The target is the ChsH2 rubredoxin-like zinc ribbon domain-containing protein from Acidiplasma.

Target sequence: MNEMEIYSIYKDYFANSMLPYIKCKNCDYSFYYPRNRCPQCGSDKIEIKKSSGTGEIYSYTVFNNSIWAIVSFPEGFRLYMNIDSAGEPDIGKKIKIKFIDGRPYGSC

Starting minibinder: GRNTLELFFRNGRRLRITFSAEPEANLDEEVVREYAEALARELLGENGEVVSIDPDFETVTFRVDGEEVAVPWEVVYAAAAAARAAANQ

Co-folded model of the target and the binder:
């Protein structure tokens, strides 16, 4: 599987409001960014999987009025994303993924 | 105008900086790396490091005392440029 094929699969996931991620079948490492080799062990034995779409804020940044977070997912990967928060963000707060114009955003 | 960047680390550490330089779009990774390293020195001190630079999300991940936070490329550039300009006065 080459990287172009992974990006195409990711687009299909986004179109169906699903968050994809990749799991290495050799060392069990999970990652988000499309690569056809595991960044931990270099294996090309990778599998694209559906995330639960729920994570928690690991750390966050506020720039003016915009909130951006590192979100940790139970599947073992982290993702940097914009947060649309009804209340105040906080470390450990649960985040649900939503999609706007085919782009994932965190909601809390 | 004034820009405010506030960092909230997992261990409870909190940093705030204000600066007047404007964010810069369309940066490349090599330029971002130079400014990220400068910002780490000026803002985070000896315990701060640049962990990774992500060209797909256009973020820099910093680590301070073993904890990580991500900052957008354009903000890293603007904050570093402002810090450098102040140091040259």
């Amino acid at each position: 599987m080459n990287e172009m094929e992974i990006y195409s699969i990711y687009k299909d996931y986004f179109a169906n409001s699903m968050l994809p991620y990749i799991k290495c079948k050799n060392c069990d490492y999970s990652f988000y960014y499309p690569r056809n080799r595991c960044p931990q062990c270099g294996s090309d034995k990778i599998e694209i999987k559906k995330s639960s779409g729920t994570g928690e804020i690991y750390s966050y940044t506020v720039f003016n009025n915009s909130i951006w977070a590192i979100v940790s997912f139970p599947e073992g990967f982290r993702l940097y994303m914009n947060i649309d928060s009804a209340g105040e963000p906080d470390i450990g707060k649960k985040i649900k993924i939503k999609f706007i114009d085919g782009r994932p955003y965190g909601s809390c | 105008g004034r820009n405010t960047l506030e960092l909230f680390f997992r261990n409870g550490r909190r940093l705030r900086i204000t600066f007047s330089a404007e964010p810069e779009a369309n940066l490349d990774e090599e330029v971002v790396r130079e400014y990220a390293e400068a910002l780490a020195r000026e803002l985070l001190g000896e315990n701060g490091e640049v962990v990774s630079i992500d060209p797909d999300f256009e973020t820099v991940t910093f680590r301070v005392d073993g904890e990580e936070v991500a900052v957008p490329w354009e903000v890293v550039y603007a904050a570093a440029a402002a810090a450098r300009a102040a140091a040259n006065q």

The structures here are predictions, and every statement about binding comes from computed assessments of their interfaces rather than from measurement.

The first design carries F8T/R10L. The binder's Phe8 pairs its backbone with target Tyr60 and rests against Tyr60 and Val62, while its Arg10 lies against target Tyr58 and Ile91. Predicted affinity decreases sharply, and no reliable complex emerges. Threonine probably covers too little of the surface under the ring, though the loss of arginine may also matter.

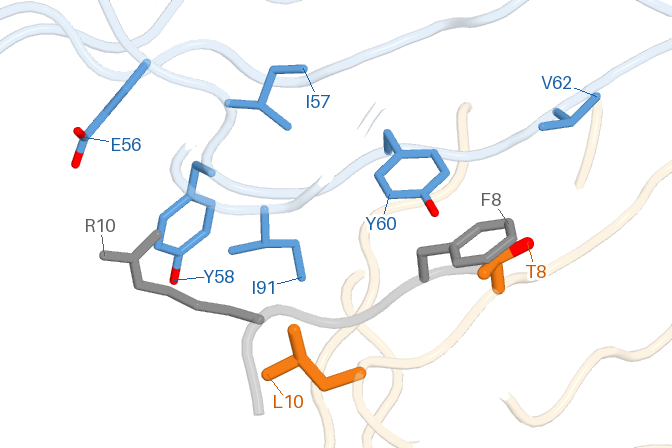
F8T/R10L near target Tyr58, Tyr60, Val62 and Ile91, with old side chains in gray, new ones in orange and target residues in blue. Throughout, dashed lines are the polar contacts of just the one model drawn; the text follows the consensus of the predictions, so the two can differ.

N3D/L5F alters the start of the same strand, where Asn3 hydrogen-bonds to target Asn64, and both Asn3 and Leu5 touch target Phe63. The calculation strongly disfavors the pair, leaving the binding mode uncertain. A rigid ring may not fit where leucine does, or the new charge may be unwelcome.

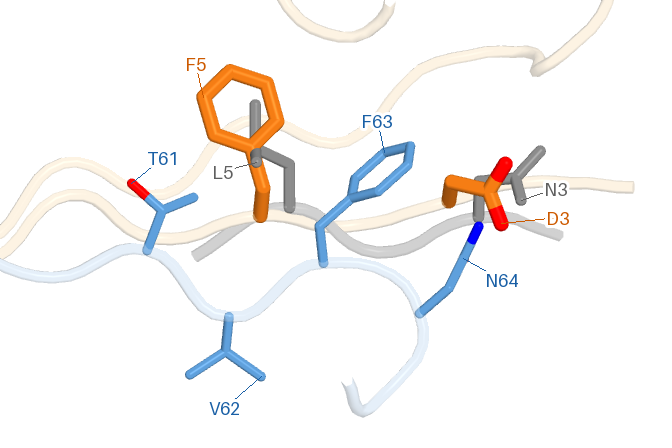
N3D/L5F beside target Thr61, Val62, Phe63 and Asn64.

F8D/F57I replaces both the ring over target Tyr60 and Val62 and a loop phenylalanine that meets target Tyr32 and Leu79. This is expected to be a much weaker binder, with no dependable placement. Burying aspartate is usually costly, and isoleucine may lack the reach of Phe57.

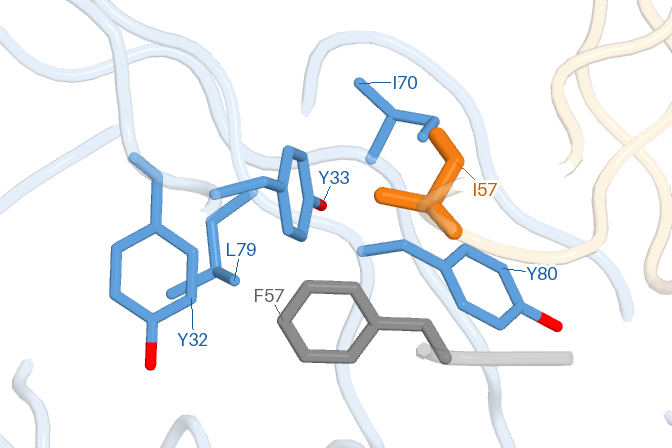
F57I with target Tyr32, Tyr33, Ile70, Leu79 and Tyr80.

L5T/F8R exchanges the side chains covering target Phe63 and the target's Tyr60 and Val62. Predicted affinity falls steeply, and the model cannot settle on a complex. Both replacements are more polar, which plausibly suits these hydrophobic patches poorly.

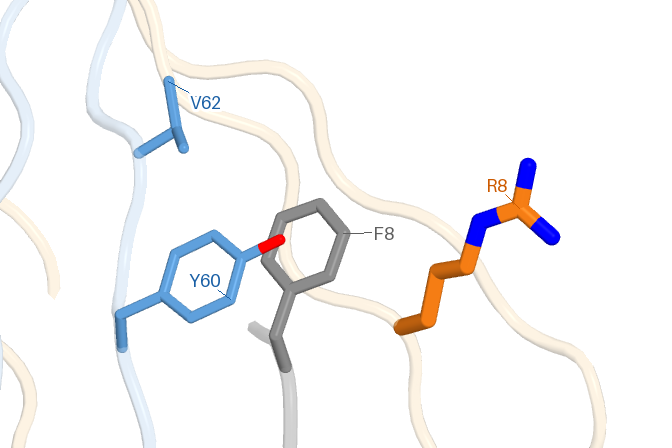
F8R, laid onto the earlier design's pose, beside target Tyr60 and Val62.

In F9A/F57H, Phe9 only grazes target Ser59 and Ile91, whereas Phe57 sits against target Tyr32 and Leu79. The design is heavily disfavored by the calculation and has no trustworthy pose. Histidine is a more polar partner for that patch, and removing the Phe9 ring could undermine the binder's own fold.

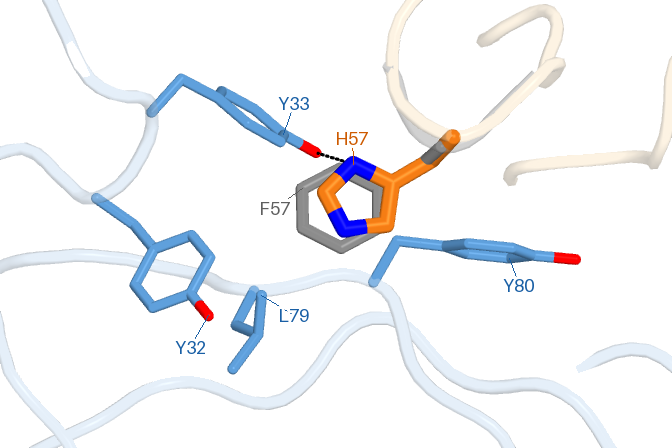
F57H among target Tyr32, Tyr33, Leu79 and Tyr80.

F19Y/T59S adds a hydroxyl to Phe19, which contacts target Phe63, and removes a methyl from Thr59, which contacts target Tyr80. Predicted affinity increases, making this the current lead. Ser59 stays against Tyr80, but Tyr19 only brushes Phe63. The binder's Asn3 lets go of target Phe63 and Asn64, and its Thr4 loses backbone pairing with Asn64. These changes do not explain the gain, but suggest that the strand's tip is dispensable.

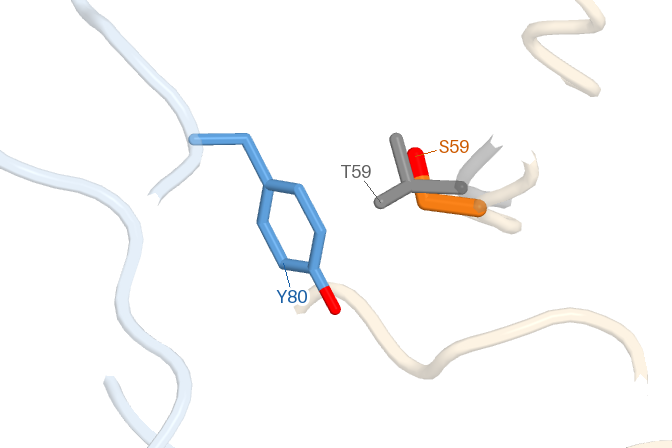
T59S next to target Tyr80.

Building on that lead, F8V/V75L changes the ring on target Tyr60 and Val62 and a helix valine that touches target Phe63. A far weaker binder is expected. Leu75 still meets Phe63, and Val8 keeps its backbone bond and packing with Tyr60, but it falls short of Val62. The binder's Leu5 also leaves target Thr61, and its Glu67 stops bonding to target Tyr58. Near target Glu88, binder Arg14 forms a salt bridge while binder Glu6 brings a like charge close. Reduced coverage at position 8 is one likely cost.

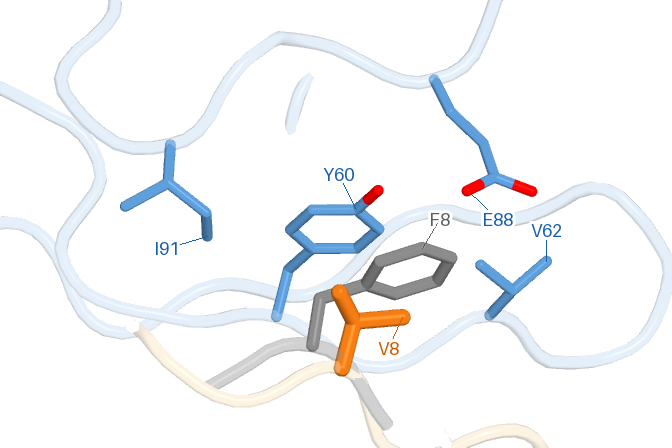
F8V with target Tyr60, Val62, Glu88 and Ile91.

E67D/A70I shortens Glu67, a hydrogen-bond partner of target Tyr58, and enlarges Ala70, which nestles against target Ile70 and Tyr80. The calculation strongly disfavors it and finds no convincing arrangement. A branched side chain may overfill the space available to alanine, although the two mutations cannot be separated.

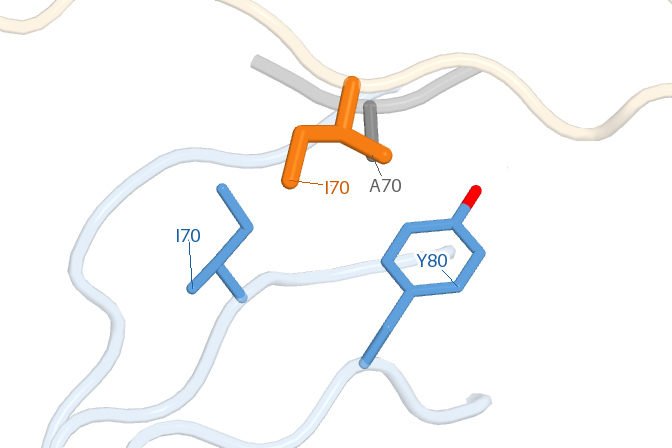
A70I against target Ile70 and Tyr80.

Next comes L5R/E68S. In the current lead, Leu5 touches target Thr61 and Phe63, while Glu68 forms a backbone hydrogen bond to target Ser59 and a salt bridge with target Arg78. Predicted affinity drops greatly, with no reliable pose. Placing a charge in a hydrophobic site and removing an ion pair could each contribute.

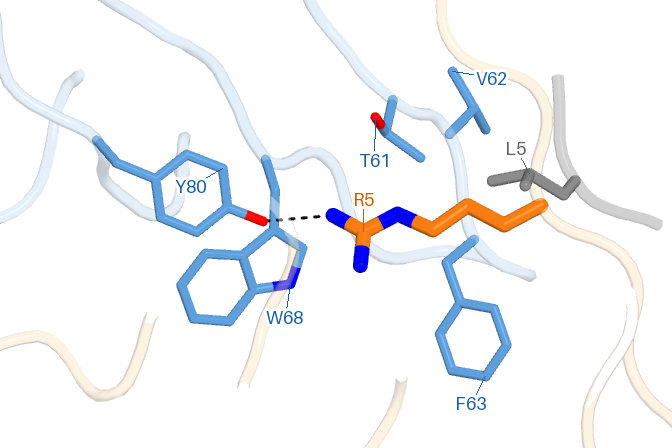
L5R near target Thr61, Val62, Phe63, Trp68 and Tyr80.

Y19E/E67R puts an acid in place of the tyrosine skimming target Phe63 and reverses the charge of the glutamate bonded to target Tyr58. The result is expected to bind much more weakly, and its placement is uncertain. Tyr19 contributes little direct contact, so glutamate there might instead disturb the binder's internal packing.

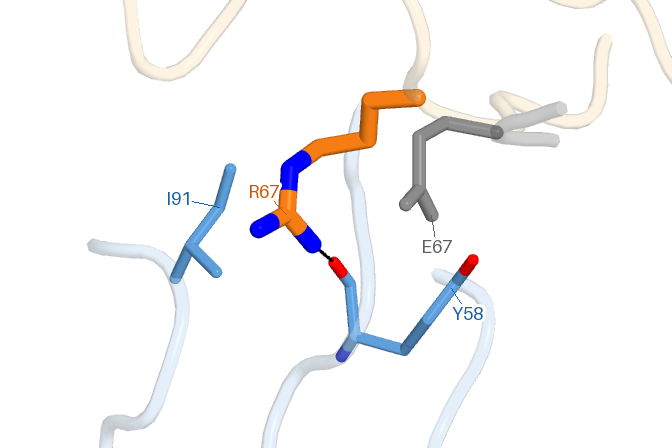
E67R beside target Tyr58 and Ile91.

With R10P/A70T, the changes fall on Arg10, which now lies on target Tyr58 and pairs with target Glu56, and on Ala70, next to target Ile70 and Tyr80. This design is strongly disfavored by the calculation, which yields no credible complex. Proline removes the charge and constrains the loop, while threonine adds branching at a probably tight site.

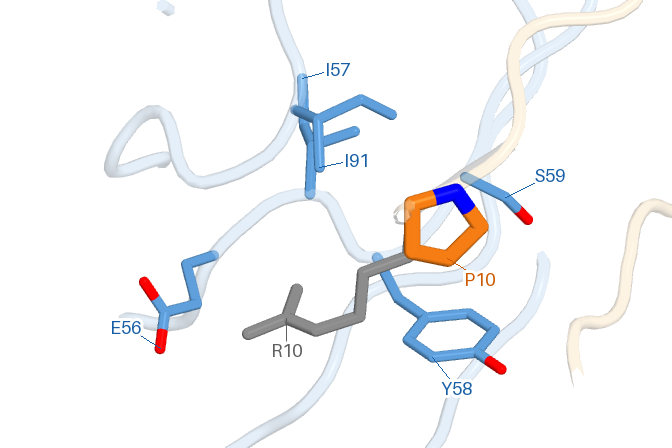
R10P near target Glu56, Ile57, Tyr58, Ser59 and Ile91.

R2E/E6R makes two charge reversals. Arg2 has no persistent target contact, and Glu6 pairs its backbone with target Val62. The calculation favors this design, and it becomes the current lead. Glu2 remains uninvolved, whereas Arg6 keeps the backbone pairing and adds a salt bridge to target Glu88. Offering that acid a positive partner is the likeliest explanation, though E6R is not tested alone.

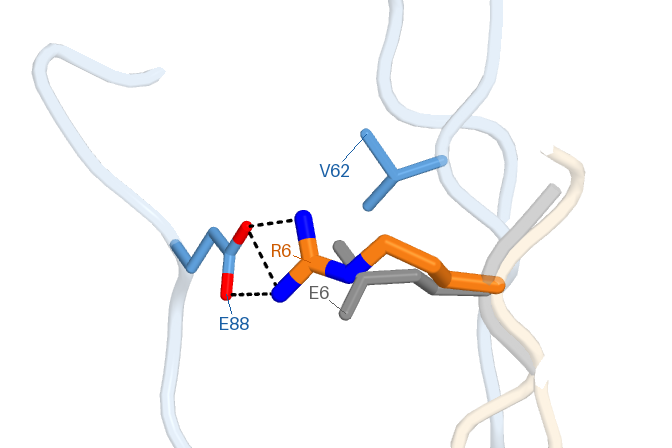
E6R with target Val62 and Glu88.

Two helix positions change in V75I/A80G: Val75, against target Phe63, and Ala80, which has no lasting contact with the target. A stronger binder is expected, so both mutations join the current lead. Ile75 retains Phe63, and Gly80 stays off the interface. Elsewhere, binder Leu7 regains contact with target Thr61, and binder Asp56 loses its hydrogen bond to target Tyr33. Isoleucine may fill the space by Phe63 more snugly, but glycine could also be adjusting the helix.

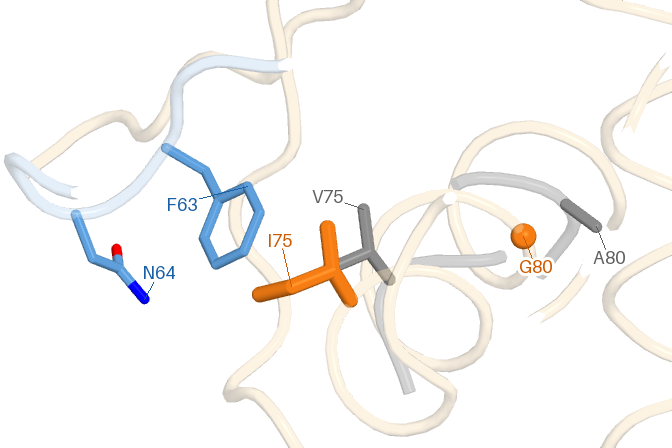
V75I/A80G, shown with target Phe63 and Asn64.

R6L/R10L replaces two arginines. Arg6 lies along target Val62 and reaches target Glu88, and Arg10 rests on target Tyr58 and Ile91. Predicted affinity decreases substantially. The leucines preserve the packing, and the backbone still pairs with Val62, but the Glu88 salt bridge disappears and binder Leu7 leaves target Thr61. Hydrophobic contact alone apparently cannot replace what the arginines provide together.

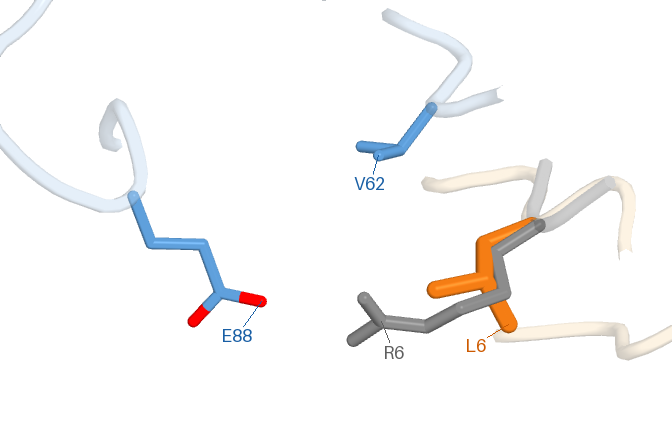
R6L with target Val62 and Glu88.

L5Y/P72L enlarges two residues that touch target Phe63, with Leu5 also meeting target Thr61. The calculation disfavors the change by a wide margin. Tyr5 keeps both neighbors and adds a hydrogen bond to Thr61, while Leu72 turns from Phe63 to target Trp68 and Tyr80. The contacts offer no clear explanation, though added bulk or the loss of proline's rigidity may strain the fit.

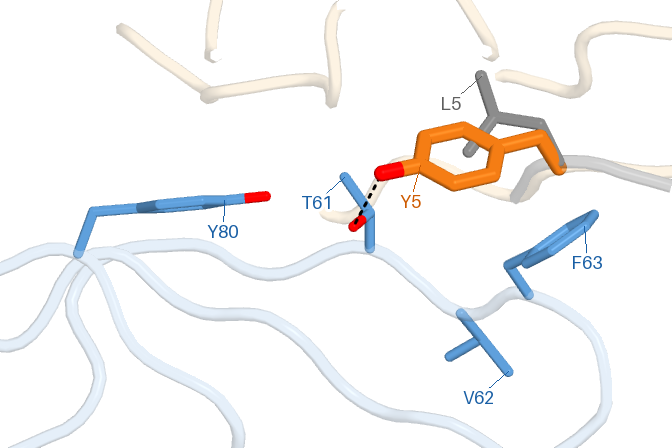
L5Y beside target Thr61, Val62, Phe63 and Tyr80.

F8R/A70T revisits the ring over target Tyr60 and Val62 and the alanine by target Ile70 and Tyr80. It is expected to be a much weaker binder. Thr70 keeps its neighbors, but Arg8 holds only Tyr60, and binder Val69 pulls away from target Ser59. As with valine at position 8, backbone pairing survives while Val62 contact is lost, suggesting that a broad ring is needed to span the patch.

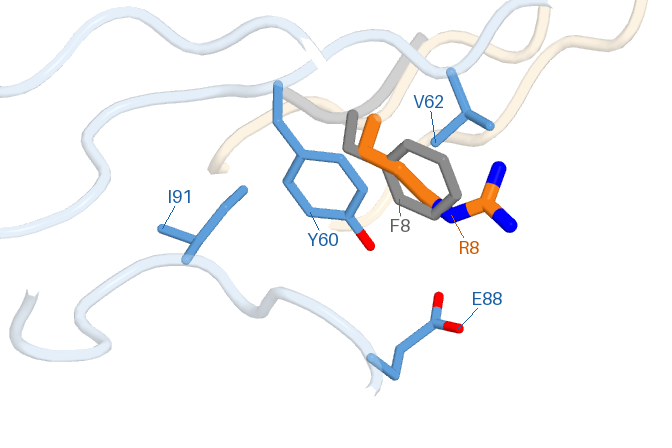
F8R among target Tyr60, Val62, Glu88 and Ile91.

F8Y/E67L adds a hydroxyl to that same ring and replaces the glutamate that hydrogen-bonds to target Tyr58. Predicted affinity is essentially unchanged, and the current lead stays. Tyr8 covers target Tyr60 and Val62 and also touches and hydrogen-bonds to target Glu88. Leu67 has only glancing contact with Tyr58, which gains a backbone hydrogen bond from binder Glu68, and binder Leu7 leaves target Thr61. Keeping an aromatic ring seems to preserve the fit, although gains and losses may be cancelling.

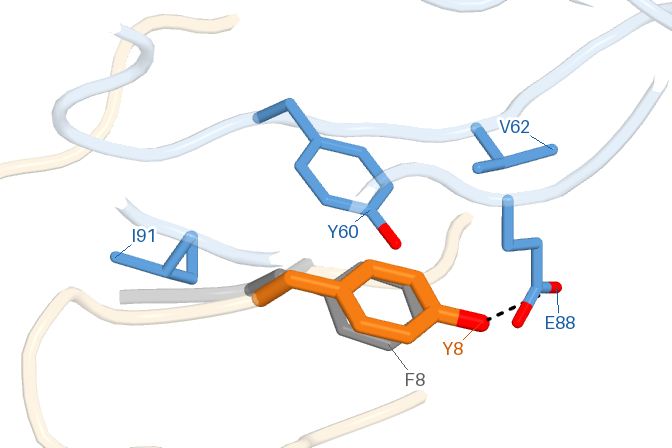
F8Y among target Tyr60, Val62, Glu88 and Ile91.

D54N/E67K neutralizes Asp54, which has no consistent target partner, and again changes the glutamate bonded to target Tyr58. The calculation has no clear preference, so neither mutation is kept. Asn54 stays off the interface and Lys67 hardly meets Tyr58, while binder Arg10 bonds to the backbone of target Ile57 and binder Glu68 makes a backbone bond to Tyr58. The Glu67 hydrogen bond thus looks replaceable, which casts more suspicion on A70I and Y19E in the earlier pairs.

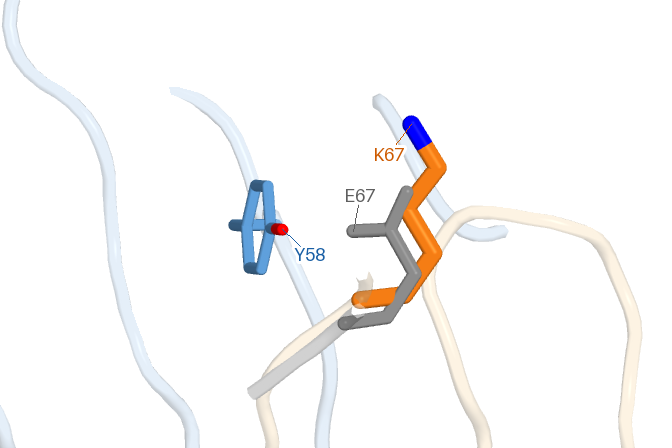
E67K next to target Tyr58.

R10D/V71L reverses the charge lying on target Tyr58 and Ile91 and enlarges a valine that lightly contacts target Thr61 and Tyr80. Predicted affinity decreases markedly. Asp10 keeps both neighbors, and Leu71 settles against Thr61 as binder Leu5 loses it. An acid may be unwelcome so near target Glu56, or Leu71 may crowd Leu5.

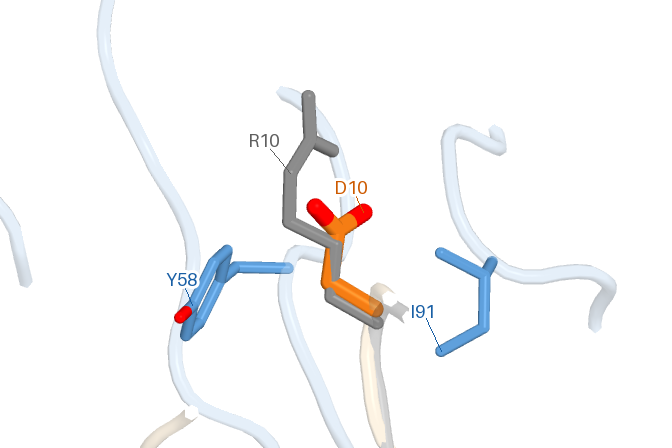
R10D with target Tyr58 and Ile91.

The best design overall is the lead reached with V75I/A80G, carrying R2E/E6R/F19Y/T59S/V75I/A80G in all. Its interface is confidently modelled, and it is expected to be a far stronger binder than the starting design.

Final sequence: GENTLRLFFRNGRRLRITYSAEPEANLDEEVVREYAEALARELLGENGEVVSIDPDFESVTFRVDGEEVAVPWEIVYAAGAAARAAANQ

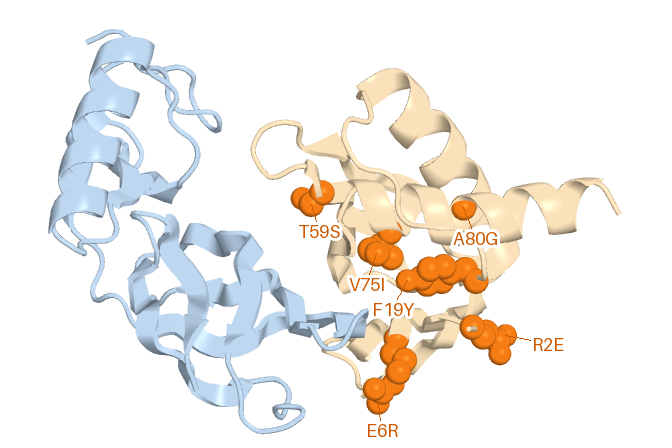
The final complex, with the target in pale blue, the binder in pale orange and side chains that differ from the start as orange spheres.

The predictions favor a binder that pairs a strand with the target's Tyr60 and Val62 backbone and covers the neighboring side chains closely. Binder position 8 does best with an aromatic ring, phenylalanine or tyrosine, spanning those two residues. Arginine is favored on either side, at position 6 to pair with target Glu88 and at position 10 to lie over target Tyr58 and Ile91. Around target Phe63, the preferred set is the compact, nonpolar Leu5, Pro72 and Ile75.

Target Tyr80 is best met by the binder's small Ser59 and Ala70, with Phe57 reaching across it and target Tyr32, Tyr33 and Leu79. The binder's Asp56 and Glu68 complement target Arg35 and Arg78, while position 67 accepts leucine or lysine as well as glutamate.

The calculations argue against nonaromatic residues at position 8, branched ones at 70, aromatic or polar ones at 5, and replacing Arg10 or Phe57. Since every mutation is tested with a partner, these preferences are inferences, best supported where several different pairs point the same way.